# A helical minibinder against the YqcG toxin domain

The target was a toxin YqcG C-terminal domain-containing protein from Bacillales: MYKRSSFRKGTRVKAESEAPKNASGKMICPTCGKDIPDSITINTKNGPVKRIGYDLDHYPDTWAERVVSMKTGEVKPTRKEVLDEYNARLRVQCHECNISHKFEGIEGTYKGEIKE

The starting binder had three helices and 82 residues: GNEEEREAERFLDEFFDEAIDFRMFFEEDNSPEIRRAKRRIDYYLNLIANYPLLGPEELMRDLMEEQREFLRELRRIRRRYQ

The predicted pose of the binder on its target:
Amino acid sequence: MYKRSSFRKGTRVKAESEAPKNASGKMICPTCGKDIPDSITINTKNGPVKRIGYDLDHYPDTWAERVVSMKTGEVKPTRKEVLDEYNARLRVQCHECNISHKFEGIEGTYKGEIKE
Amino acid sequence: GNEEEREAERFLDEFFDEAIDFRMFFEEDNSPEIRRAKRRIDYYLNLIANYPLLGPEELMRDLMEEQREFLRELRRIRRRYQ
């Protein structure tokens, strides 16, 4: 019922449209304030691979919080309702912030200013 | 699809289920240890969402080792409260 799935095609488009932008229109990370590159290279067992320069982050409620809420609610959701929630309210976040233990549990609060 | 990928998928499913059960068991506990564990759960579930299967070998290998250690930690915490 609550197992993860691939994000829908439109989910990334929506998150990108809502991302904070600098004066040049480039997306910036809401957590660290750095520009989000168009792509990044990650190392794989088959060599380096290019991918999109950001990760998606369930925000402000995390996916775990949403699952707990759905499982403890009075009415069980359908699988469709679970997937709708999985694809709702996602923000872009740079790869480094997404994988960094340094920001584990820290809420990004960029609203036109950067913390640090 | 080989056996390594199937085992990783089974582990990620196990990790998800135990992580959610932990959050439900401690839903109203706000002690520092439990809060840190909840934040770590959220961190790993977010990474799993963005790296669903074994793209970057180095990243996924390190993450799965960390996740195994973390599952052991979650089990230790639960034992103290049972």
């Amino acid at each position: 019922m609550y197992k993860r799935s691939s994000f829908r095609k439109g989910t990334r488009v929506k998150a990108e449209s809502e991302a904070p932008k600098n004066a040049s229109g480039k997306m910036i990370c809401p957590t660290c304030g750095k520009d989000i590159p168009d792509s990044i290279t990650i190392n794989t067992k088959n060599g380096p691979v290019k991918r999109i320069g950001y990760d998606l982050d369930h925000y402000p409620d995390t996916w775990a919080e949403r699952v707990v809420s759905m499982k403890t609610g009075e009415v069980k959701p359908t699988r469709k309702e679970v997937l709708d929630e999985y694809n709702a309210r996602l923000r872009v976040q740079c790869h480094e912030c997404n994988i960094s233990h340094k920001f584990e549990g820290i809420e990004g609060t960029y609203k036109g200013e950067i913390k640090e | 699809g080989n056996e390594e990928e199937r085992e990783a998928e089974r582990f990620l499913d196990e990790f998800f289920d135990e992580a959610i059960d932990f959050r439900m068991f401690f839903e109203e506990d706000n002690s520092p240890e439990i809060r840190r564990a909840k934040r770590r759960i959220d961190y790993y579930l977010n990474l799993i969402a963005n790296y669903p299967l074994l793209g970057p070998e180095e990243l996924m290998r390190d993450l799965m080792e960390e996740q195994r250690e973390f599952l052991r930690e979650l089990r230790r915490i639960r034992r103290r409260y049972q």

Binder helix 1 lay against the target's N-terminus and its helix around Val67. Helix 2 crossed the target's Asp55–Asp57 strand and the region around Asn98, while the following loop and helix 3 approached target Ile42 and Thr44.

All structures and binding outcomes here were predictions, with no experiments behind them. Each round mutated the reference, meaning the best binder so far.

## The loop and the helices around it

Round 1 made R36P+P56E. Binder Arg36, in helix 2, had no steady partner, and Pro56, in the loop, rested on target Ile42. The variant was predicted to be better able to bind, and became the reference. Pro36 made no lasting contact, but Glu56 kept Ile42 and hydrogen-bonded to target His95, the likelier source of the gain.

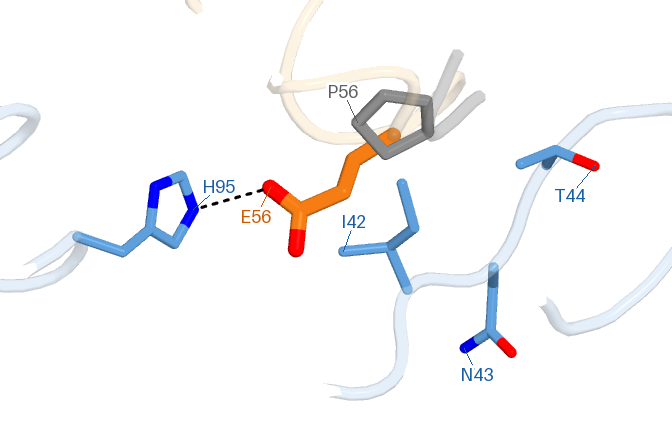
P56E beside target Ile42, Thr44 and His95, with the old side chain gray, the new one orange and target residues blue. Dashes in these pictures mark polar contacts in a single prediction; the text counts only contacts that most of the models share.

Round 2 tried E9N+Y44K+E56L. Binder Glu9 had paired with target Arg4, Tyr44 had leaned on His101, and Glu56 had met Ile42 and His95. Carrying these, the binder was impaired in predicted binding. Lys44 found target Glu104, but Asn9 only grazed Arg4 and Leu56 disengaged. Losing the carboxylates probably outweighed the new salt bridge.

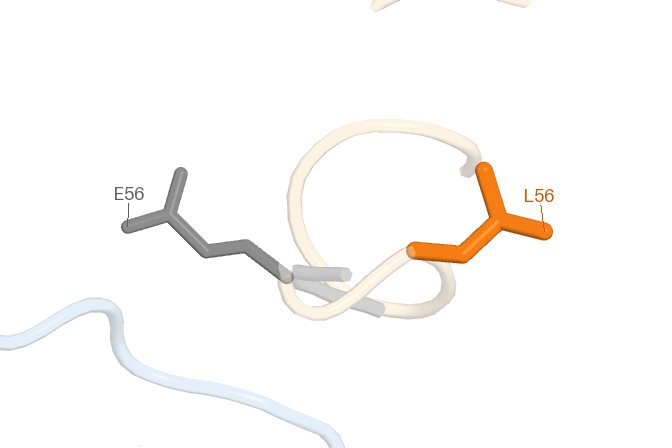
E56L, with the old binder laid onto the new pose and no target residue near enough to draw.

Round 3 brought E5K+R23D+G55S. In helix 1, Glu5 had paired with target Lys45, and Arg23 with target Glu65 while touching Val68; loop Gly55 had skimmed target Ile42 to Thr44. For computed binding, the set was very harmful. No reliable pose emerged, though both charge reversals could have turned attraction into repulsion.

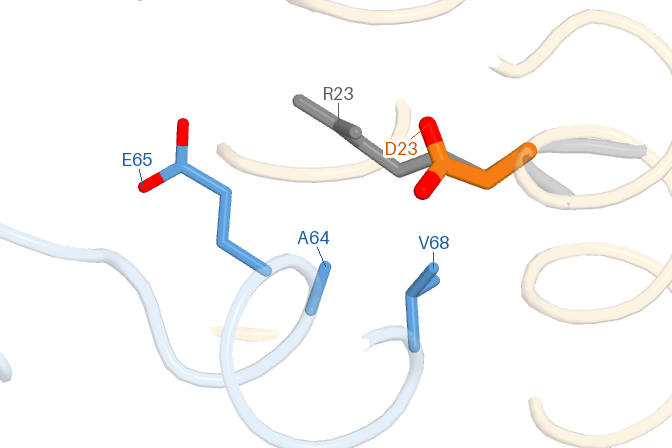
R23D laid onto the earlier pose, near target Ala64, Glu65 and Val68.

## Helices 1 and 2

Round 4 tested D13K+F16W+N50V. Binder Asp13 had brushed target Lys3, Phe16 had sat against Tyr2 and Val67, and Asn50 had touched Asp55 and hydrogen-bonded to the Leu56 backbone. The variant was expected to be far less able to bind, and could not be placed with confidence. Valine's inability to make that hydrogen bond was one suspect, alongside tryptophan's bulk and a lysine facing a lysine.

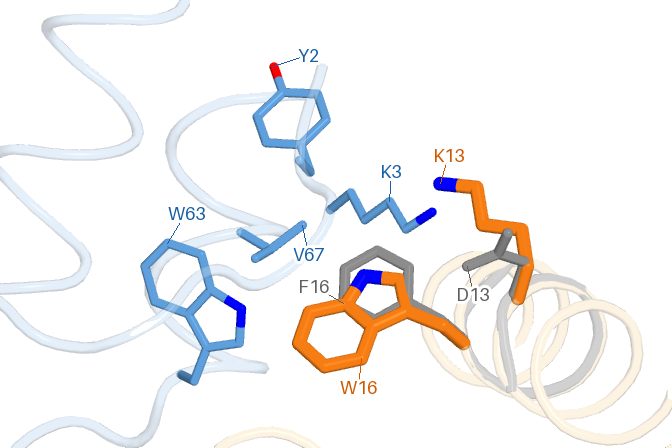
F16W and D13K laid onto the earlier pose, near target Tyr2, Lys3, Trp63 and Val67.

Round 5 combined D29N+P36E+Y43R+P52A. Binder Asp29 and Pro36 had no steady partners, and Pro52 had grazed target Arg4. Tyr43 had covered target Ile99 to His101 and Glu104, bonding to the Ile99 backbone. With these mutations, modelled binding improved, giving a new reference. The pose shifted: Arg43 met target Thr109, binder Asn46 reached the target's Leu56 backbone, and binder Ala49 and Leu53 settled on target Phe7. This reseating may have mattered more than any single side chain.

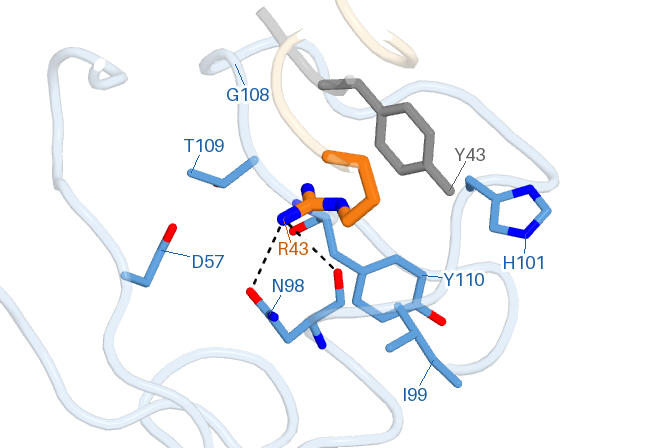
Y43R among target Asn98, Ile99, His101 and Thr109.

Round 6 made R39S+N46F+L54Q+E58S. Binder Arg39 had touched target Phe103, and Leu54 had skimmed Arg12, Arg51 and Ile52. Binder Asn46 had hydrogen-bonded to target Asn98 and the Leu56 backbone, and binder Glu58 to the target's own Asn46. The combination was very harmful to predicted binding. No trustworthy pose remained, plausibly because a phenyl ring could not replace the hydrogen bonds of the binder's asparagine.

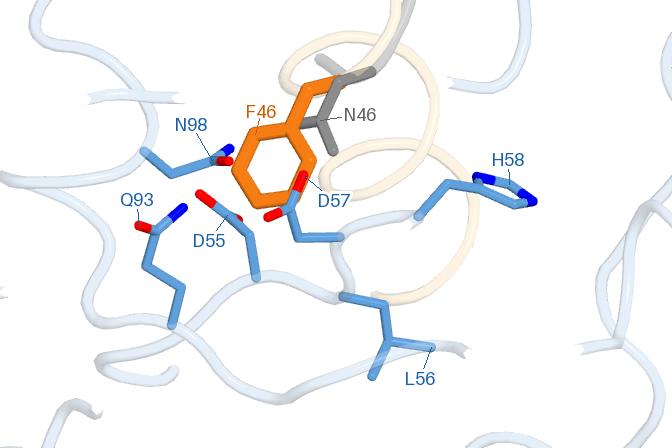
N46F laid onto the earlier pose, near target Leu56, Asp57 and Asn98.

Round 7 tried F16M+L54E. Binder Phe16 had rested on target Tyr2 and Val67, while Leu54 had only light contacts around target Arg12. The variant was predicted to bind about equally well, so the reference stayed. Met16 traded Tyr2 for target Trp63, and Glu54 paired with Arg12 and touched Ile52. Either both changes mattered little, or they offset each other.

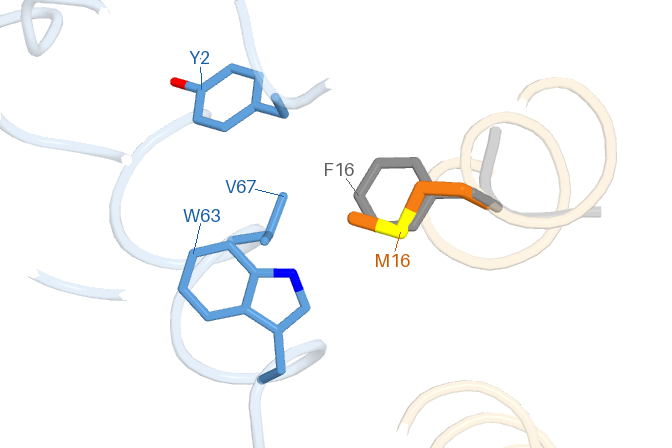
F16M against target Tyr2, Trp63 and Val67.

## Helix 1, the loop and helix 3

Round 8 introduced I20L+E27D+E65H. Binder Ile20 had nestled against target Ala64, Val67 and Lys71, Glu27 had brushed Val68 and Thr72, and Glu65, in helix 3, had paired with Lys45. Carrying these, the binder was impaired in computed binding. Leu20 lost Lys71, Asp27 fell out of reach, and His65 gave up the salt bridge. Poorer packing and the lost charge could both have contributed.

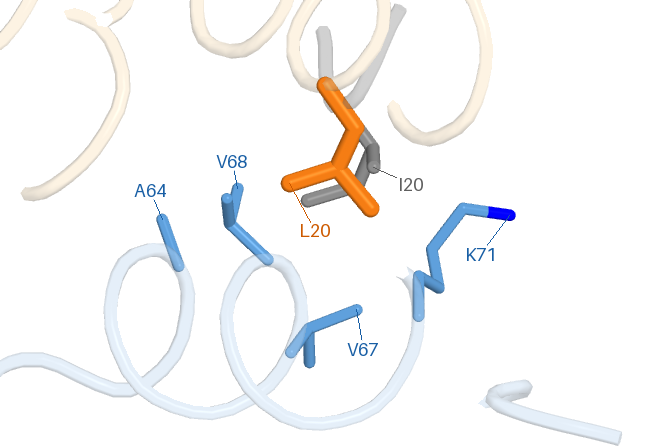
I20L beside target Ala64, Val67, Val68 and Lys71.

Round 9 made R23K+R39Q+E56Y+E58D. Binder Arg23 had touched target Val68, and Arg39 had touched Phe103. Glu56 by then paired with target Arg51, and Glu58 bonded to target Asn46. For predicted binding, the set was harmful. Lys23 and Asp58 kept their partners, but Gln39 lost contact. Tyr56 lay against Arg51 and bonded to the target's Ile52 backbone, which perhaps could not make up for the missing charge.

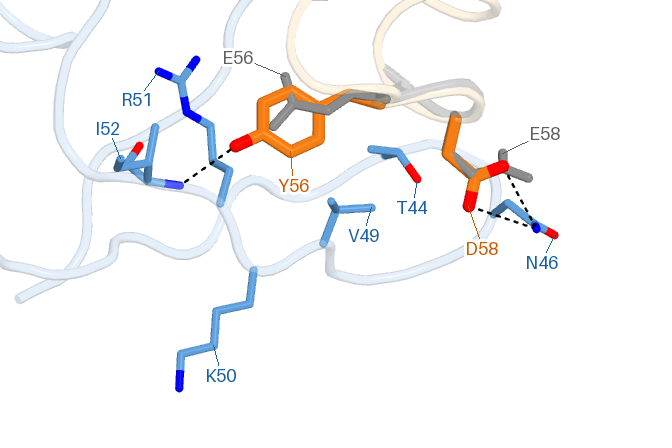
E58D and E56Y near target Thr44, Asn46, Arg51 and Ile52.

Round 10 tested I20M+R43S+E56A+Q67K. Binder Ile20 had met target Ala64, Val67 and Lys71, Arg43 had touched Thr109, Glu56 had paired with Arg51, and Gln67 had no steady partner. The variant was expected to be much less able to bind. The pose moved, and although Ser43 bonded to target His101, Met20 lost Lys71 and Ala56 lost Arg51. Binder Asn46 also let go of the target backbone, so the damage was probably shared.

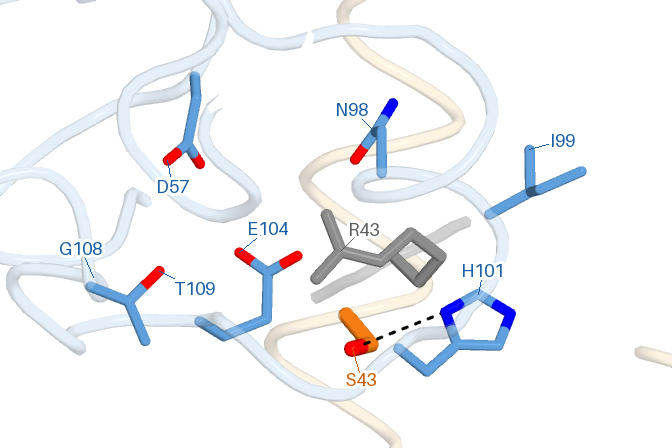
R43S near target Ile99, His101, Glu104 and Thr109.

## Helix 2 and its neighbors

Round 11 tried N46H+D62S. Binder Asn46 had bonded to target Asn98 and the Leu56 backbone, while Asp62 had touched target Thr44 and Lys45, bonding to the latter's backbone. With this pair, modelled binding was severely impaired. In a shifted pose, His46 bonded to target Asp57 and Asn98 but missed Leu56, Ser62 disengaged, and the packing on target Phe7 was lost. Histidine may have been too large, though the loss of Asp62 could also have been responsible.

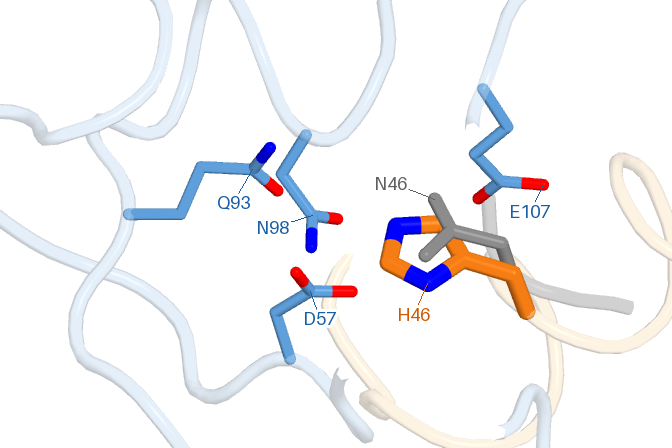
N46H near target Asp57 and Asn98, with the old binder laid onto the new pose.

Round 12 brought M24L+L45I+L53D. Binder Met24 had rested on target Val68 and Lys71, Leu45 had grazed Ala64, and Leu53 had lain against Phe7 and Leu56. For computed binding, these were beneficial, and all were carried forward. Leu24 kept the same partners, and Ile45 reached target Trp63. Asp53 stayed on Phe7, hydrogen-bonded to its backbone and paired with target Arg12. A carboxylate seemed well suited to that spot, although its effect was not isolated.

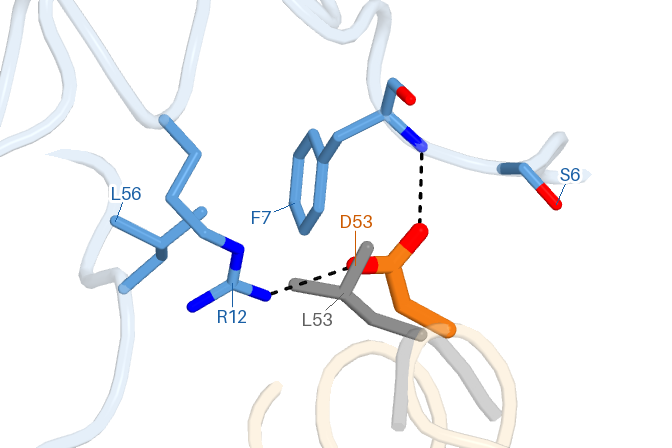
L53D beside target Ser6, Phe7, Arg12 and Leu56.

Round 13 made L12F+I48G. Binder Leu12 had brushed target Arg4, and Ile48 had pressed against it. The variant was predicted to be about as able to bind, and was not kept. Phe12 packed against Arg4 as Gly48 all but left it, suggesting that one side chain stood in for the other.

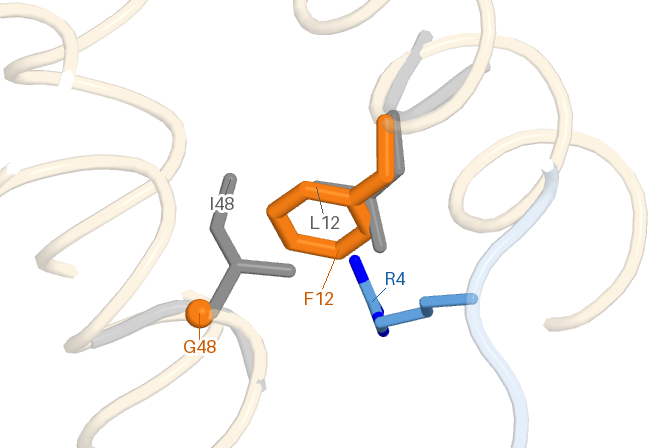
I48G and L12F around target Arg4.

Round 14 tested I20W+N50F. Binder Ile20 had fitted against target Ala64, Val67 and Lys71, and Asn50 had met Asp55 and the Leu56 backbone. Carrying both, the binder was greatly impaired in predicted binding. Trp20 retained only Val67. Phe50 spread across target Phe7, Arg12 and Ile52 to Leu56, but without the backbone hydrogen bond. The bulky rings probably forced the accompanying shift in pose, which pulled binder Phe16 off target Trp63 and Val67.

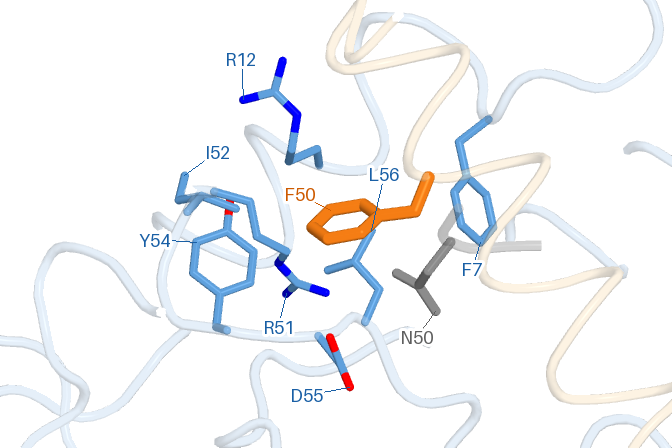
N50F among target Phe7, Arg12, Ile52, Asp55 and Leu56.

## The flanks of the interface

Round 15 tried E27Q+R35M+L59M. Binder Glu27 had skimmed target Val68 and Thr72, Arg35 had no steady partner, and Leu59 had covered target Ile42, Thr44 and Val49. For modelled binding, the set was inconsequential, and the reference stood. Met59 kept Ile42 and Val49, so another hydrophobic side chain apparently sufficed there.

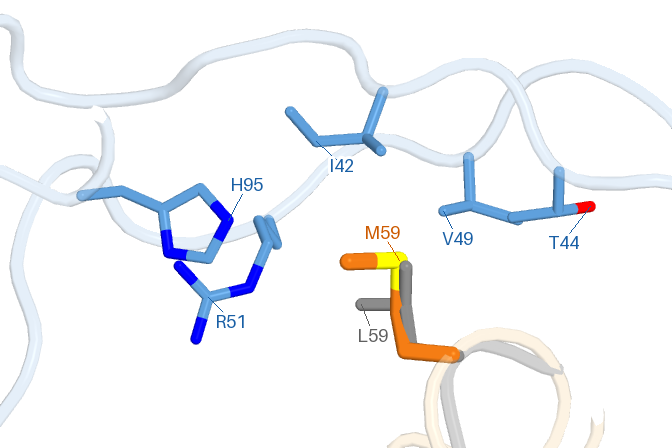
L59M against target Ile42, Thr44 and Val49.

Round 16 made R23F+R43S. Binder Arg23 had leaned on target Val68, and Arg43 by then lay on target Ile99, bonding to its backbone. The variant was expected to bind about as well, and was not adopted. Phe23 covered target Ala64 and Val68, while Ser43 lost steady contact. Arg43 thus looked dispensable, unless the phenylalanine compensated.

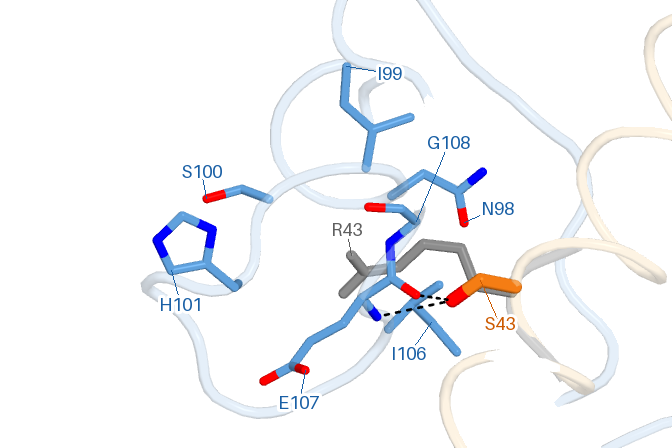
R43S near target Asn98, Ile99, Ser100 and His101.

## What this target wants

The best design came from round 12, carried D29N+R36E+M24L+Y43R+L45I+P52A+L53D+P56E, and was predicted to bind far better than the start: GNEEEREAERFLDEFFDEAIDFRLFFEENNSPEIREAKRRIDRYINLIANYADLGEEELMRDLMEEQREFLRELRRIRRRYQ

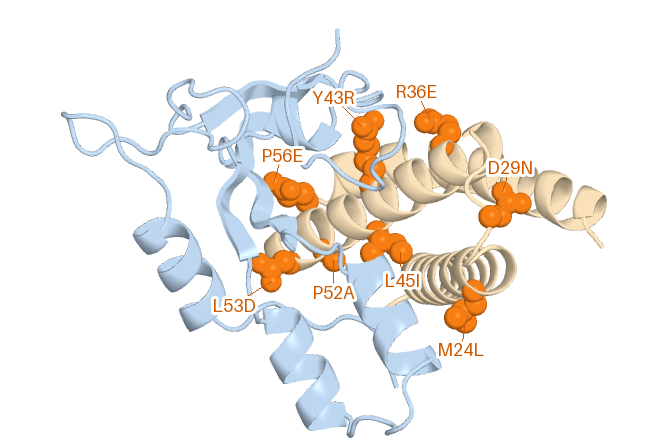
The final complex, with the target pale blue, the binder pale orange and side chains that differ from the start as orange spheres.

Most evidence came from grouped mutations, so these lessons remained inferences. The predictions favored small amides at binder positions 46 and 50, hydrogen-bonded to the target's Leu56 backbone. On helix 1, they favored hydrophobic side chains against the target's Trp63–Lys71 stretch: phenylalanine or methionine at 16, isoleucine at 20 and leucine at 24. Binder Ile45 added packing on target Trp63, and leucine or methionine at 59 suited target Ile42 and Val49.

Around that center, they favored binder carboxylates facing the target's basic residues: Asp53 at Arg12, Glu56 at Arg51, and Asp62 and Glu65 at Lys45. Binder positions 23, 43 and 48 looked more forgiving in the combinations tried. They disfavored variants that replaced binder Ile20, Asn46 or Asn50, removed the acid at 56, or reversed charges on helix 1.